Q: The target is arsenate reductase (glutaredoxin), with this sequence: MSYIYYHNPRCRKSRETLEFLKEKGVEPELFFYLKTPPSFSELKEVIEKLGIKPLELIRKNEKIYKEQFKGKDFTDDQWIEIMVENPKLIERPILITEEKAVIGRPKENVLELI

The starting binder is a nanobody: QWQLVESGGGLVQAGGSLRLSCTASGFTISGLRPGWYRQTAGNEREWVAFILLLGVTMYADSVKGRFTISRDNAKNTVYLQMNSLKPEDTAVYYCATGRPGFNREGGAADYWGQGTPVTVSS

In silico complex, binder last:
């Protein structure tokens, strides 16, 4: 089974969930989404696998969200574009398989996919 | 062969308005993320506004509520409507564009215009 992991090494939860995966014998392919943002189509596919609305993936405590986007009525595709252009808005970590994805907060969420 | 050409700059009194235009030639702007930057003498270029592929707009704090970016894909043109102009808005304004997902703060757009000067007198 192939796993992709949206990782921010400066994020404690991202590091803890990755370590938890390693303890379970899972070594995902790391994707450093802050350095190399996903494409629109890639992120849209991840959100479909998560089974959530795009706005639910947004870290709403970020300054850029509050200043530019909060309270505005955007379409789902517009929210995805916002995250591609501002990748620090993307909630992390995310564990992704061919069919499903999960946000690894708390880390035990990843057990759904391993 | 690829060009962005700005127009509409000039001298205006404080409180006035200007409309800048940026027309692309040699490529189509519709699949790109166009924006406006400005540069005052002795300073780095700063971003002003961007319009994303799907029509989402973003503005620097200093211009929010006064400036409006828009585009007309049929005319291959991006606009910056500048209202309630202040002397601090005096700068050379540059049109620039890059691919979606490009870091807006990095300044490494694929295409840059020559700039159009705007002077706001007090």
């Amino acid at each position: 089974m192939s796993y992709i992991y949206y990782h921010n090494p400066r994020c404690r939860k991202s590091r803890e969930t990755l370590e938890f995966l390693k303890e379970k014998g899972v070594e995902p392919e790391l994707f450093f989404y802050l350095k190399t943002p996903p494409s629109f189509s890639e992120l849209k596919e991840v959100i479909e696998k998560l089974g959530i609305k795009p706005l639910e993936l947004i870290r709403k405590n970020e300054k850029i969200y509050k200043e530019q986007f909060k309270g505005k009525d955007f379409t789902d595709d517009q929210w995805i574009e916002i995250m591609v252009e501002n990748p620090k808005l993307i909630e992390r970590p995310i564990l992704i398989t061919e069919e499903k994805a999960v946000i690894g907060r708390p880390k035990e969420n990843v057990l759904e996919l391993i | 062969q690829w060009q962005l050409v700005e127009s509409g700059g000039g001298l205006v009194q404080a409180g006035g308005s200007l409309r800048l235009s940026c027309t692309a030639s040699g490529f189509t702007i519709s699949g790109l993320r166009p924006g406006w930057y400005r540069q005052t003498a002795g300073n780095e270029r700063e971003w002003v506004a961007f319009i994303l592929l799907l029509g989402v707009t973003m503005y620097a704090d200093s211009v929010k509520g006064r400036f409006t970016i828009s585009r007309d894909n049929a005319k291959n043109t991006v606009y910056l409507q500048m209202n309630s102009l202040k002397p601090e808005d005096t700068a050379v304004y540059y049109c620039a564009t890059g691919r979606p997902g490009f870091n807006r703060e990095g300044g490494a757009a694929d295409y840059w215009g020559q700039g159009t000067p705007v002077t706001v007198s007090s």

Where do they meet?

A: All structures and binding outcomes here are computed predictions, not measurements. The site is mostly helical, including target K63, E67 to F69, Q78, E81 and E85, with neighboring loops. The binder's CDR2 lies across it, while CDR1 and CDR3 both reach target E85. Numbering is sequential along each chain, not by an antibody scheme.

Q: Would the binder bind better or worse after L54->H?

A: Far worse, by prediction. In the parent sequence, meaning the best design so far, this CDR2 leucine rests against target F40, D77, Q78 and E81, and its backbone hydrogen-bonds to the last two. The mutant has no reliable placement, suggesting that a polar ring suits this spot poorly.

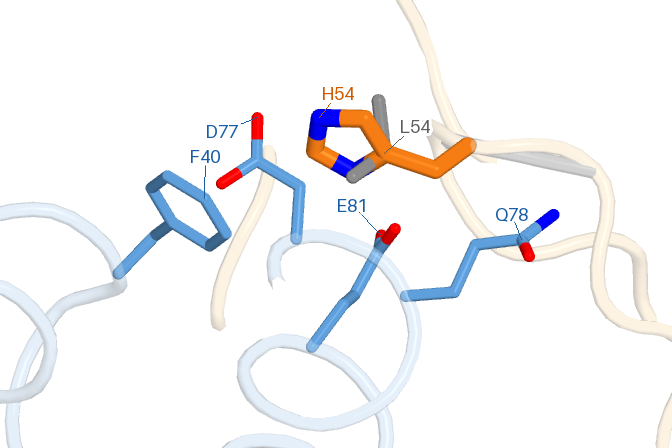
L54->H beside target F40, D77, Q78 and E81, with the old side chain gray, the new one orange and target residues blue. Only one of the repeated predictions is pictured each time, with dashes for its possible hydrogen bonds; the discussion ignores those that don't recur across predictions.

Q: I'm deciding whether to order L53->Y/P100->E. Does it bind better or worse than the parent sequence?

A: Better; predicted binding improves, and both changes are kept. CDR2 position 53 retains its backbone hydrogen bond to target E81, while E100 in CDR3 makes no lasting contact. Elsewhere, binder D61 gains a salt bridge to target K63, and binder M58 and K64 settle against target E85 and E67, respectively. The benefit may be indirect, and neither change can be credited alone.

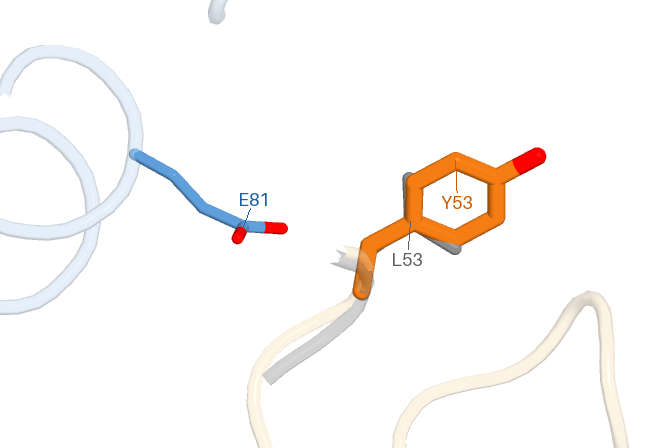
L53->Y beside target E81.

Q: Does Y53->G/R104->G raise, lower or preserve binding?

A: It lowers predicted binding. R104 in CDR3 holds target E85 through a salt bridge, packing and hydrogen bonds, and also bonds to target N86. Glycine only grazes them. Position 53 keeps its backbone bond, so the missing arginine is a plausible cause, though both changes may contribute.

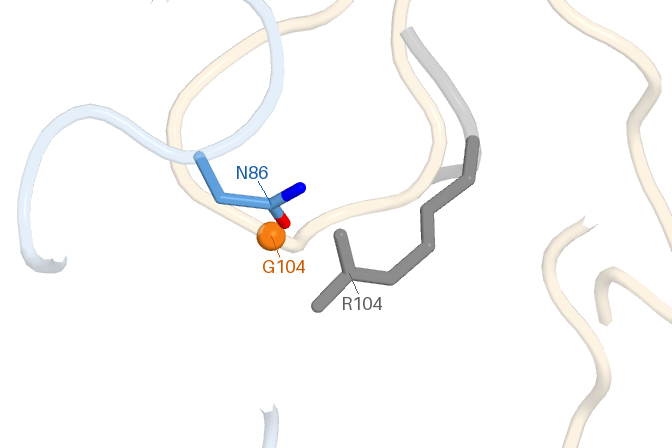
R104->G near target N86, with the old binder laid onto the new pose.

Q: Would binding be better or worse after Y53->V?

A: Worse, the prediction says. The backbone bond to target E81 survives, and binder E100 gains contacts with target S39 and F40. However, binder K64 loses its packing against target E67 and Q68, as does binder R104 against target E85. Valine, branched close to the backbone, may shift how the loop sits.

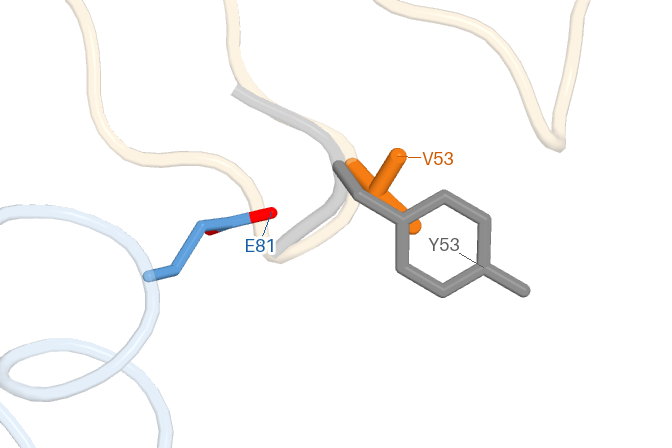
Y53->V beside target E81.

Q: If I order L54->Y/R104->N, should I expect better or worse binding?

A: Far worse; predicted binding drops steeply. The leucine lying against target D77, Q78 and E81 and the arginine holding target E85 are both replaced, and no dependable complex emerges. Tyrosine may be too bulky, and asparagine cannot form a salt bridge, but their effects cannot be separated.

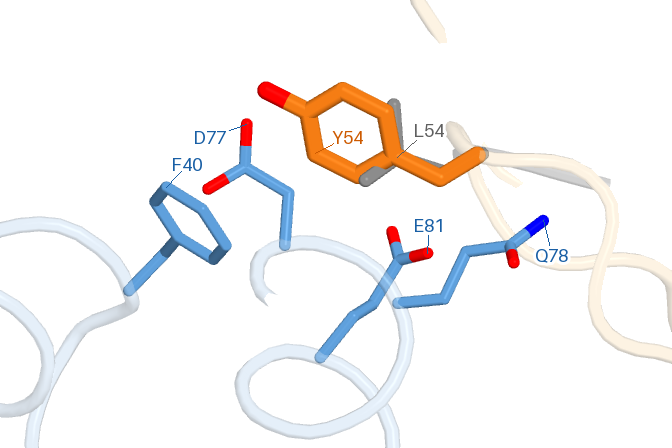
L54->Y beside target F40, D77, Q78 and E81.

Q: Does N103->G/R104->Y raise, lower or preserve binding?

A: It lowers predicted binding greatly. CDR3 position 103 gives up only a faint touch on target E85. Y104 leans on target I64 in place of arginine's bonds to E85 and N86, and binder D61 loses its bridge to target K63. A new bridge from binder E105 to target K88 apparently cannot compensate.

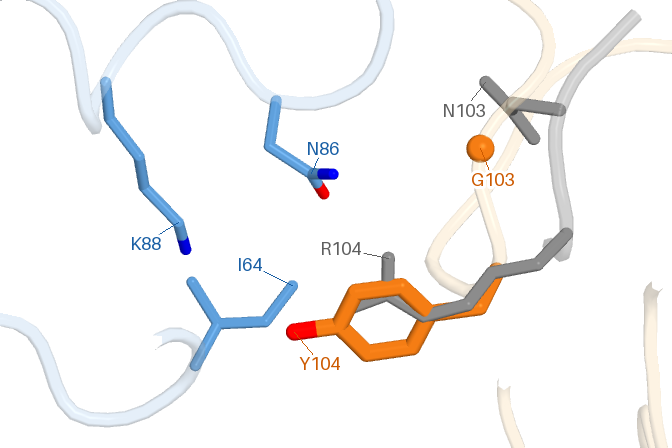
N103->G/R104->Y near target I64, N86 and K88, with the old binder laid onto the new pose.

Q: Would the binder do better or worse with Y53->N/Y59->T?

A: Worse, as modeled. Both CDR2 positions keep their backbone bonds, to target E81 and Q68 respectively. In the binder's framework, D61 loses its bridge to target K63, and K64 its packing against target E67 and Q68. One or both tyrosines may help position this edge of the interface.

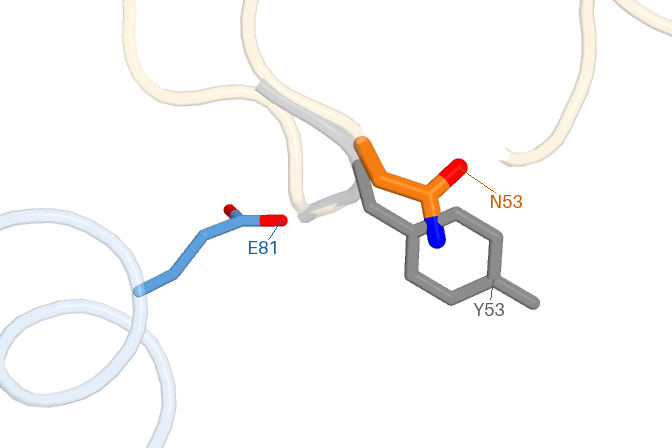
Y53->N beside target E81.

Q: I'm considering V56->W/M58->H. Does that mutant bind better or worse?

A: Far worse; computed binding falls sharply. In the parent's CDR2, V56 nestles among target F69, F74, Q78 and I82, and M58 lies against target F69 and E85. The mutant cannot be placed with confidence. Tryptophan probably overfills this largely hydrophobic patch, and histidine may suit it less than flexible methionine.

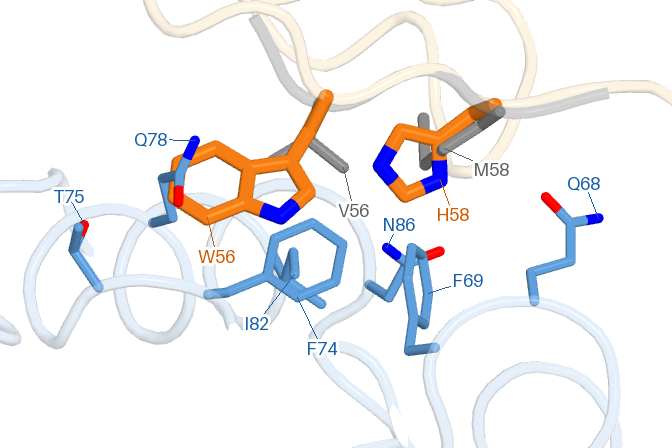
V56->W/M58->H laid onto the earlier design's pose, near target F69, F74, Q78 and I82.

Q: Does R104->Y alone raise, lower or preserve binding?

A: It lowers predicted binding. Tyrosine touches target I64 and N86 and hydrogen-bonds to N86, but the hold on target E85 is gone. A neutral ring seems a poor substitute for a positive charge beside this glutamate. The drop is smaller than with N103->G included, suggesting that glycine carries its own cost in that pair.

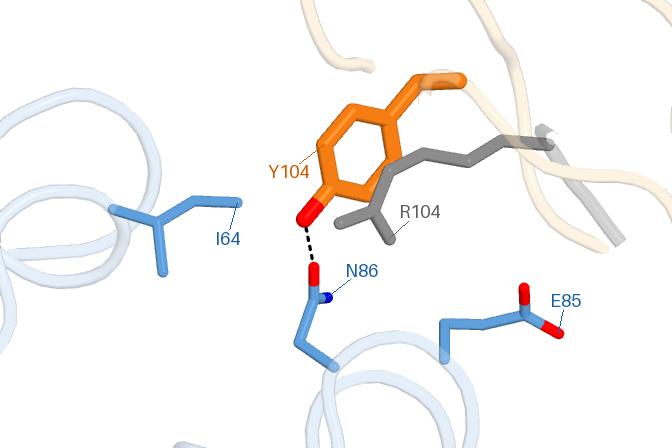
R104->Y beside target I64, E85 and N86.

Q: Would binding be better or worse after R33->I/Y59->K?

A: Worse, by prediction. R33 in CDR1 forms a salt bridge with target E85, whereas isoleucine merely rests against it. Position 59 keeps its backbone bond to target Q68, but binder D61 loses its bridge to target K63. The lost charge pairs may explain the drop, though neither change is tested alone.

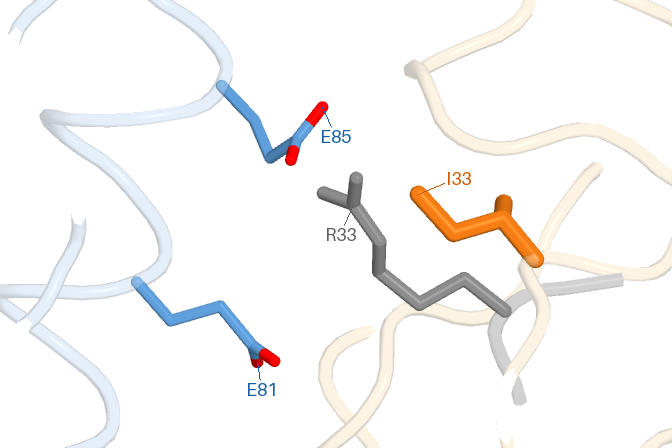
R33->I beside target E81 and E85.

Q: Suppose I order V56->Y/Y59->S. Is it better or worse than the parent sequence?

A: Far worse; expected binding drops heavily. The parent's valine fits against target F69, F74, Q78 and I82, and its Y59 backbone bonds to target Q68. The mutant has no trustworthy bound arrangement. This again suggests too little room for a ring at 56, although serine may contribute.

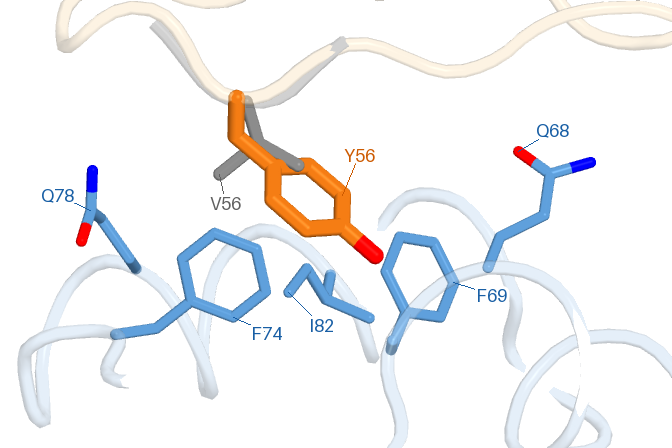
V56->Y laid onto the earlier design's pose, near target Q68, F69, F74, Q78 and I82.

Q: Does N103->R/G106->T raise, lower or preserve binding?

A: It raises predicted binding, and both changes join the parent sequence. Where asparagine only brushes target E85, R103 lies against target P37, E85 and P87 and hydrogen-bonds to the E85 backbone. T106, also in CDR3, makes no lasting contact, like the glycine before it. Arginine's reach is a plausible explanation, but this pair does not isolate it.

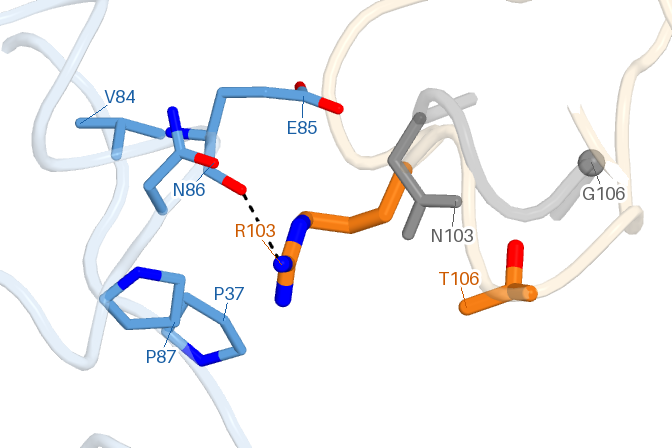
N103->R/G106->T near target P37, V84, E85, N86 and P87.

Q: Would the binder bind better or worse after R103->W/R104->Y?

A: Far worse, the prediction says. W103 keeps none of arginine's contacts with target P37, E85 and P87, and Y104 retains only a hydrogen bond to target N86. Aromatic rings apparently cannot replace the charge and flexible hydrogen bonding that the two arginines bring to E85.

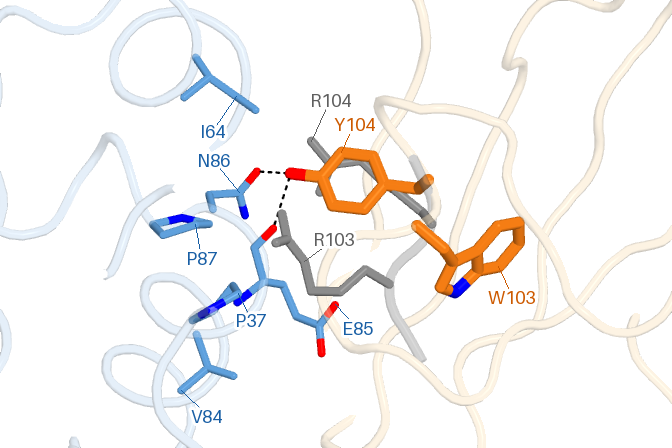
R103->W/R104->Y near target P37, I64, V84, E85, N86 and P87.

Q: I'm weighing an order for R33->Y/L52->N. Does it bind better or worse?

A: Far worse; modeled binding falls steeply. In the parent, R33 bridges to target E85, and L52 in CDR2 sits against target E81, I82 and E85. The mutant finds no convincing position. Losing a charge pair and a hydrophobic contact together could explain that, with each one's share unknown.

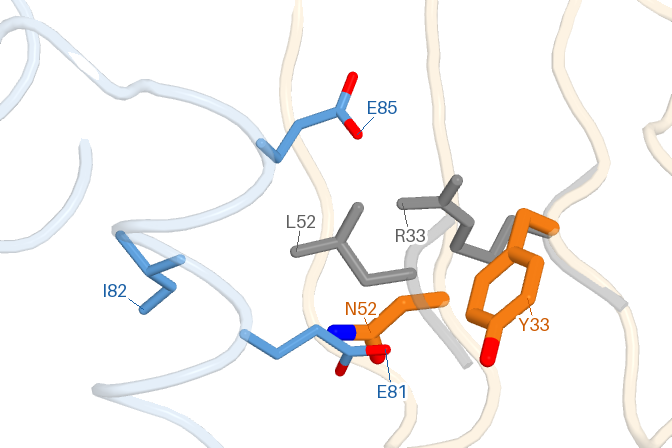
R33->Y/L52->N laid onto the earlier design's pose, near target E81, I82 and E85.

Q: Does R99->G raise, lower or preserve binding?

A: It raises predicted binding and is carried forward. Neither residue at this CDR3 position makes lasting contact with the target, but neighboring binder E100 gains a hydrogen bond to the backbone of target F40. Glycine may let the loop bend into a more suitable shape.

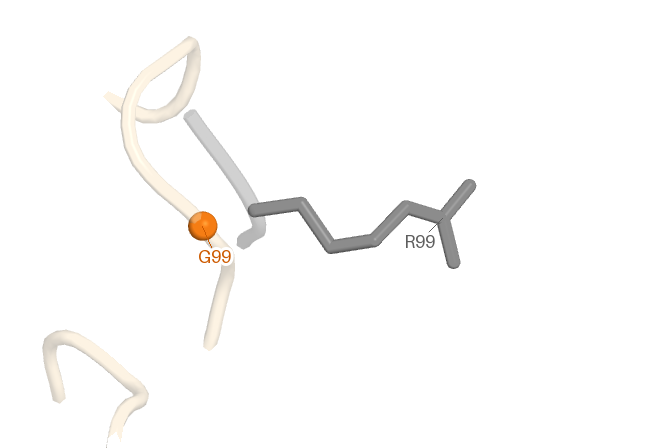
R99->G, with no target residue close enough to be drawn.

Q: Would binding now be better or worse after R104->Y/T106->S?

A: Worse, as computed. Tyrosine still touches target E85 and bonds to target N86, but loses the salt bridge and hydrogen bonds to E85. Binder E100 also loses its bond to target F40. Position 106 has no stable contact either way, and the result fits the earlier cost of R104->Y alone.

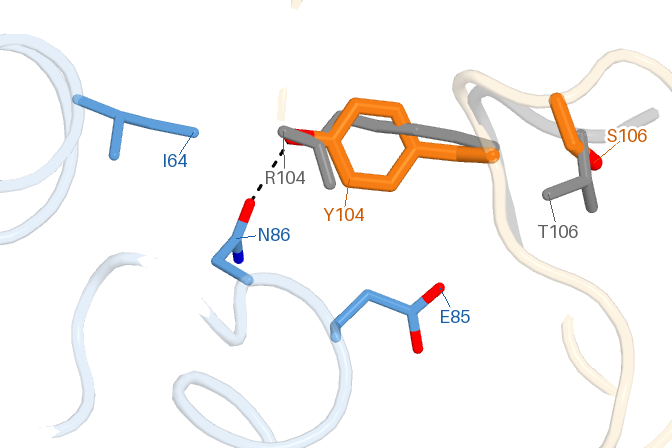
R104->Y/T106->S near target I64, E85 and N86.

Q: If I order P34->G/Y53->R, do I get better or worse binding?

A: Better; predicted binding improves, and both changes are kept. R53 retains the backbone bond to target E81 and adds a salt bridge to it. CDR1 position 34 makes no lasting contact before or after. The new charge pair may help, as may replacing a rigid proline next to binder R33.

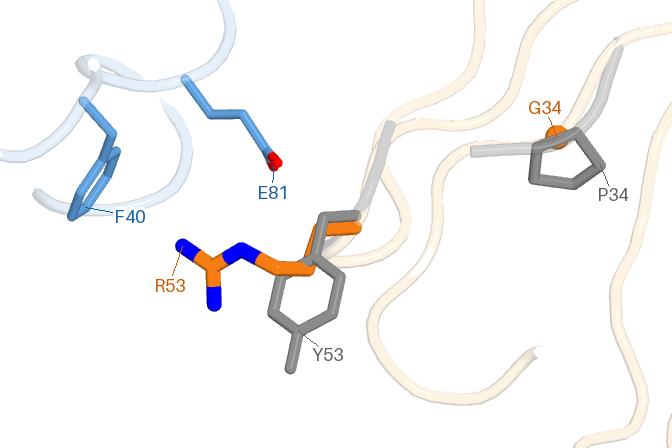
P34->G/Y53->R near target F40 and E81.

Q: Does R53->K raise, lower or preserve binding?

A: It roughly preserves predicted binding, and the parent sequence keeps arginine. Lysine maintains the backbone bond to target E81 without the salt bridge. That bridge therefore seems dispensable, although a positive charge near the glutamate may still be useful.

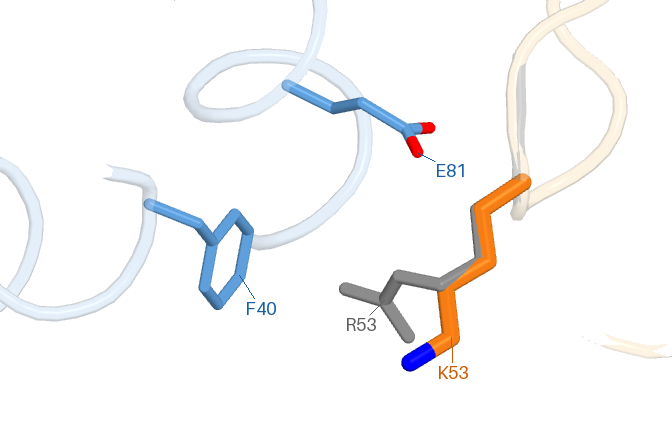
R53->K beside target F40 and E81.

Q: Would the binder bind better or worse after R103->L?

A: Worse, by prediction. In this parent, R103 rests on target P37 and E85 and bonds to the backbones of target V84 and E85. Leucine touches E85 and bonds to it through its own backbone, but its side chain cannot donate hydrogen bonds. New packing of binder F102 against target P37 and P87 apparently does not make up the loss.

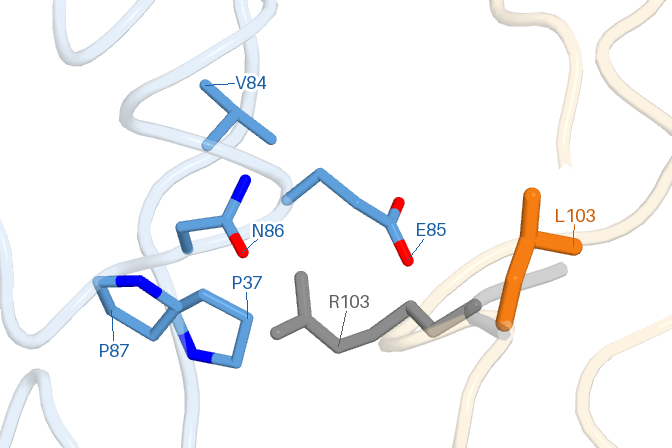
R103->L near target P37, V84, E85, N86 and P87.

Q: Which design comes out best overall?

A: The one carrying P34->G/L53->R/R99->G/P100->E/N103->R/G106->T relative to the start. It is predicted to bind far better than the starting binder, with a confidently modeled interface. Its sequence is: QWQLVESGGGLVQAGGSLRLSCTASGFTISGLRGGWYRQTAGNEREWVAFILRLGVTMYADSVKGRFTISRDNAKNTVYLQMNSLKPEDTAVYYCATGGEGFRRETGAADYWGQGTPVTVSS

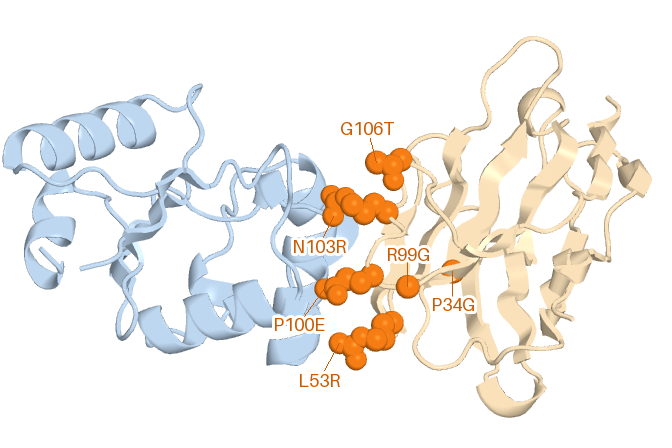
The whole final complex, with the target pale blue, the binder pale orange and side chains that differ from the start as orange spheres.

Q: What does this target want from a binder?

A: The predictions favor long, positive, hydrogen-bonding side chains around target E85. Binder R33 and R104 form salt bridges with it, and R103 bonds to the target backbone at V84 and E85. Single changes support arginine at 103 and 104, while the evidence for 33 comes from pairs.

In CDR2, they favor nonaromatic hydrophobic residues: L52 and L54 along the target helix bearing E81, V56 among target F69, F74 and I82, and M58 against target F69. Binder position 53 bonds to target E81 through its backbone and takes arginine or lysine about equally well. Binder Y59, D61 and K64 hold the edge around target K63, E67 and Q68, while glycine at binder position 99 seems to help E100 reach target F40.

The predictions argue against rings at binder positions 54 and 56, and against trading the arginines around target E85 for neutral residues, whether small or bulky.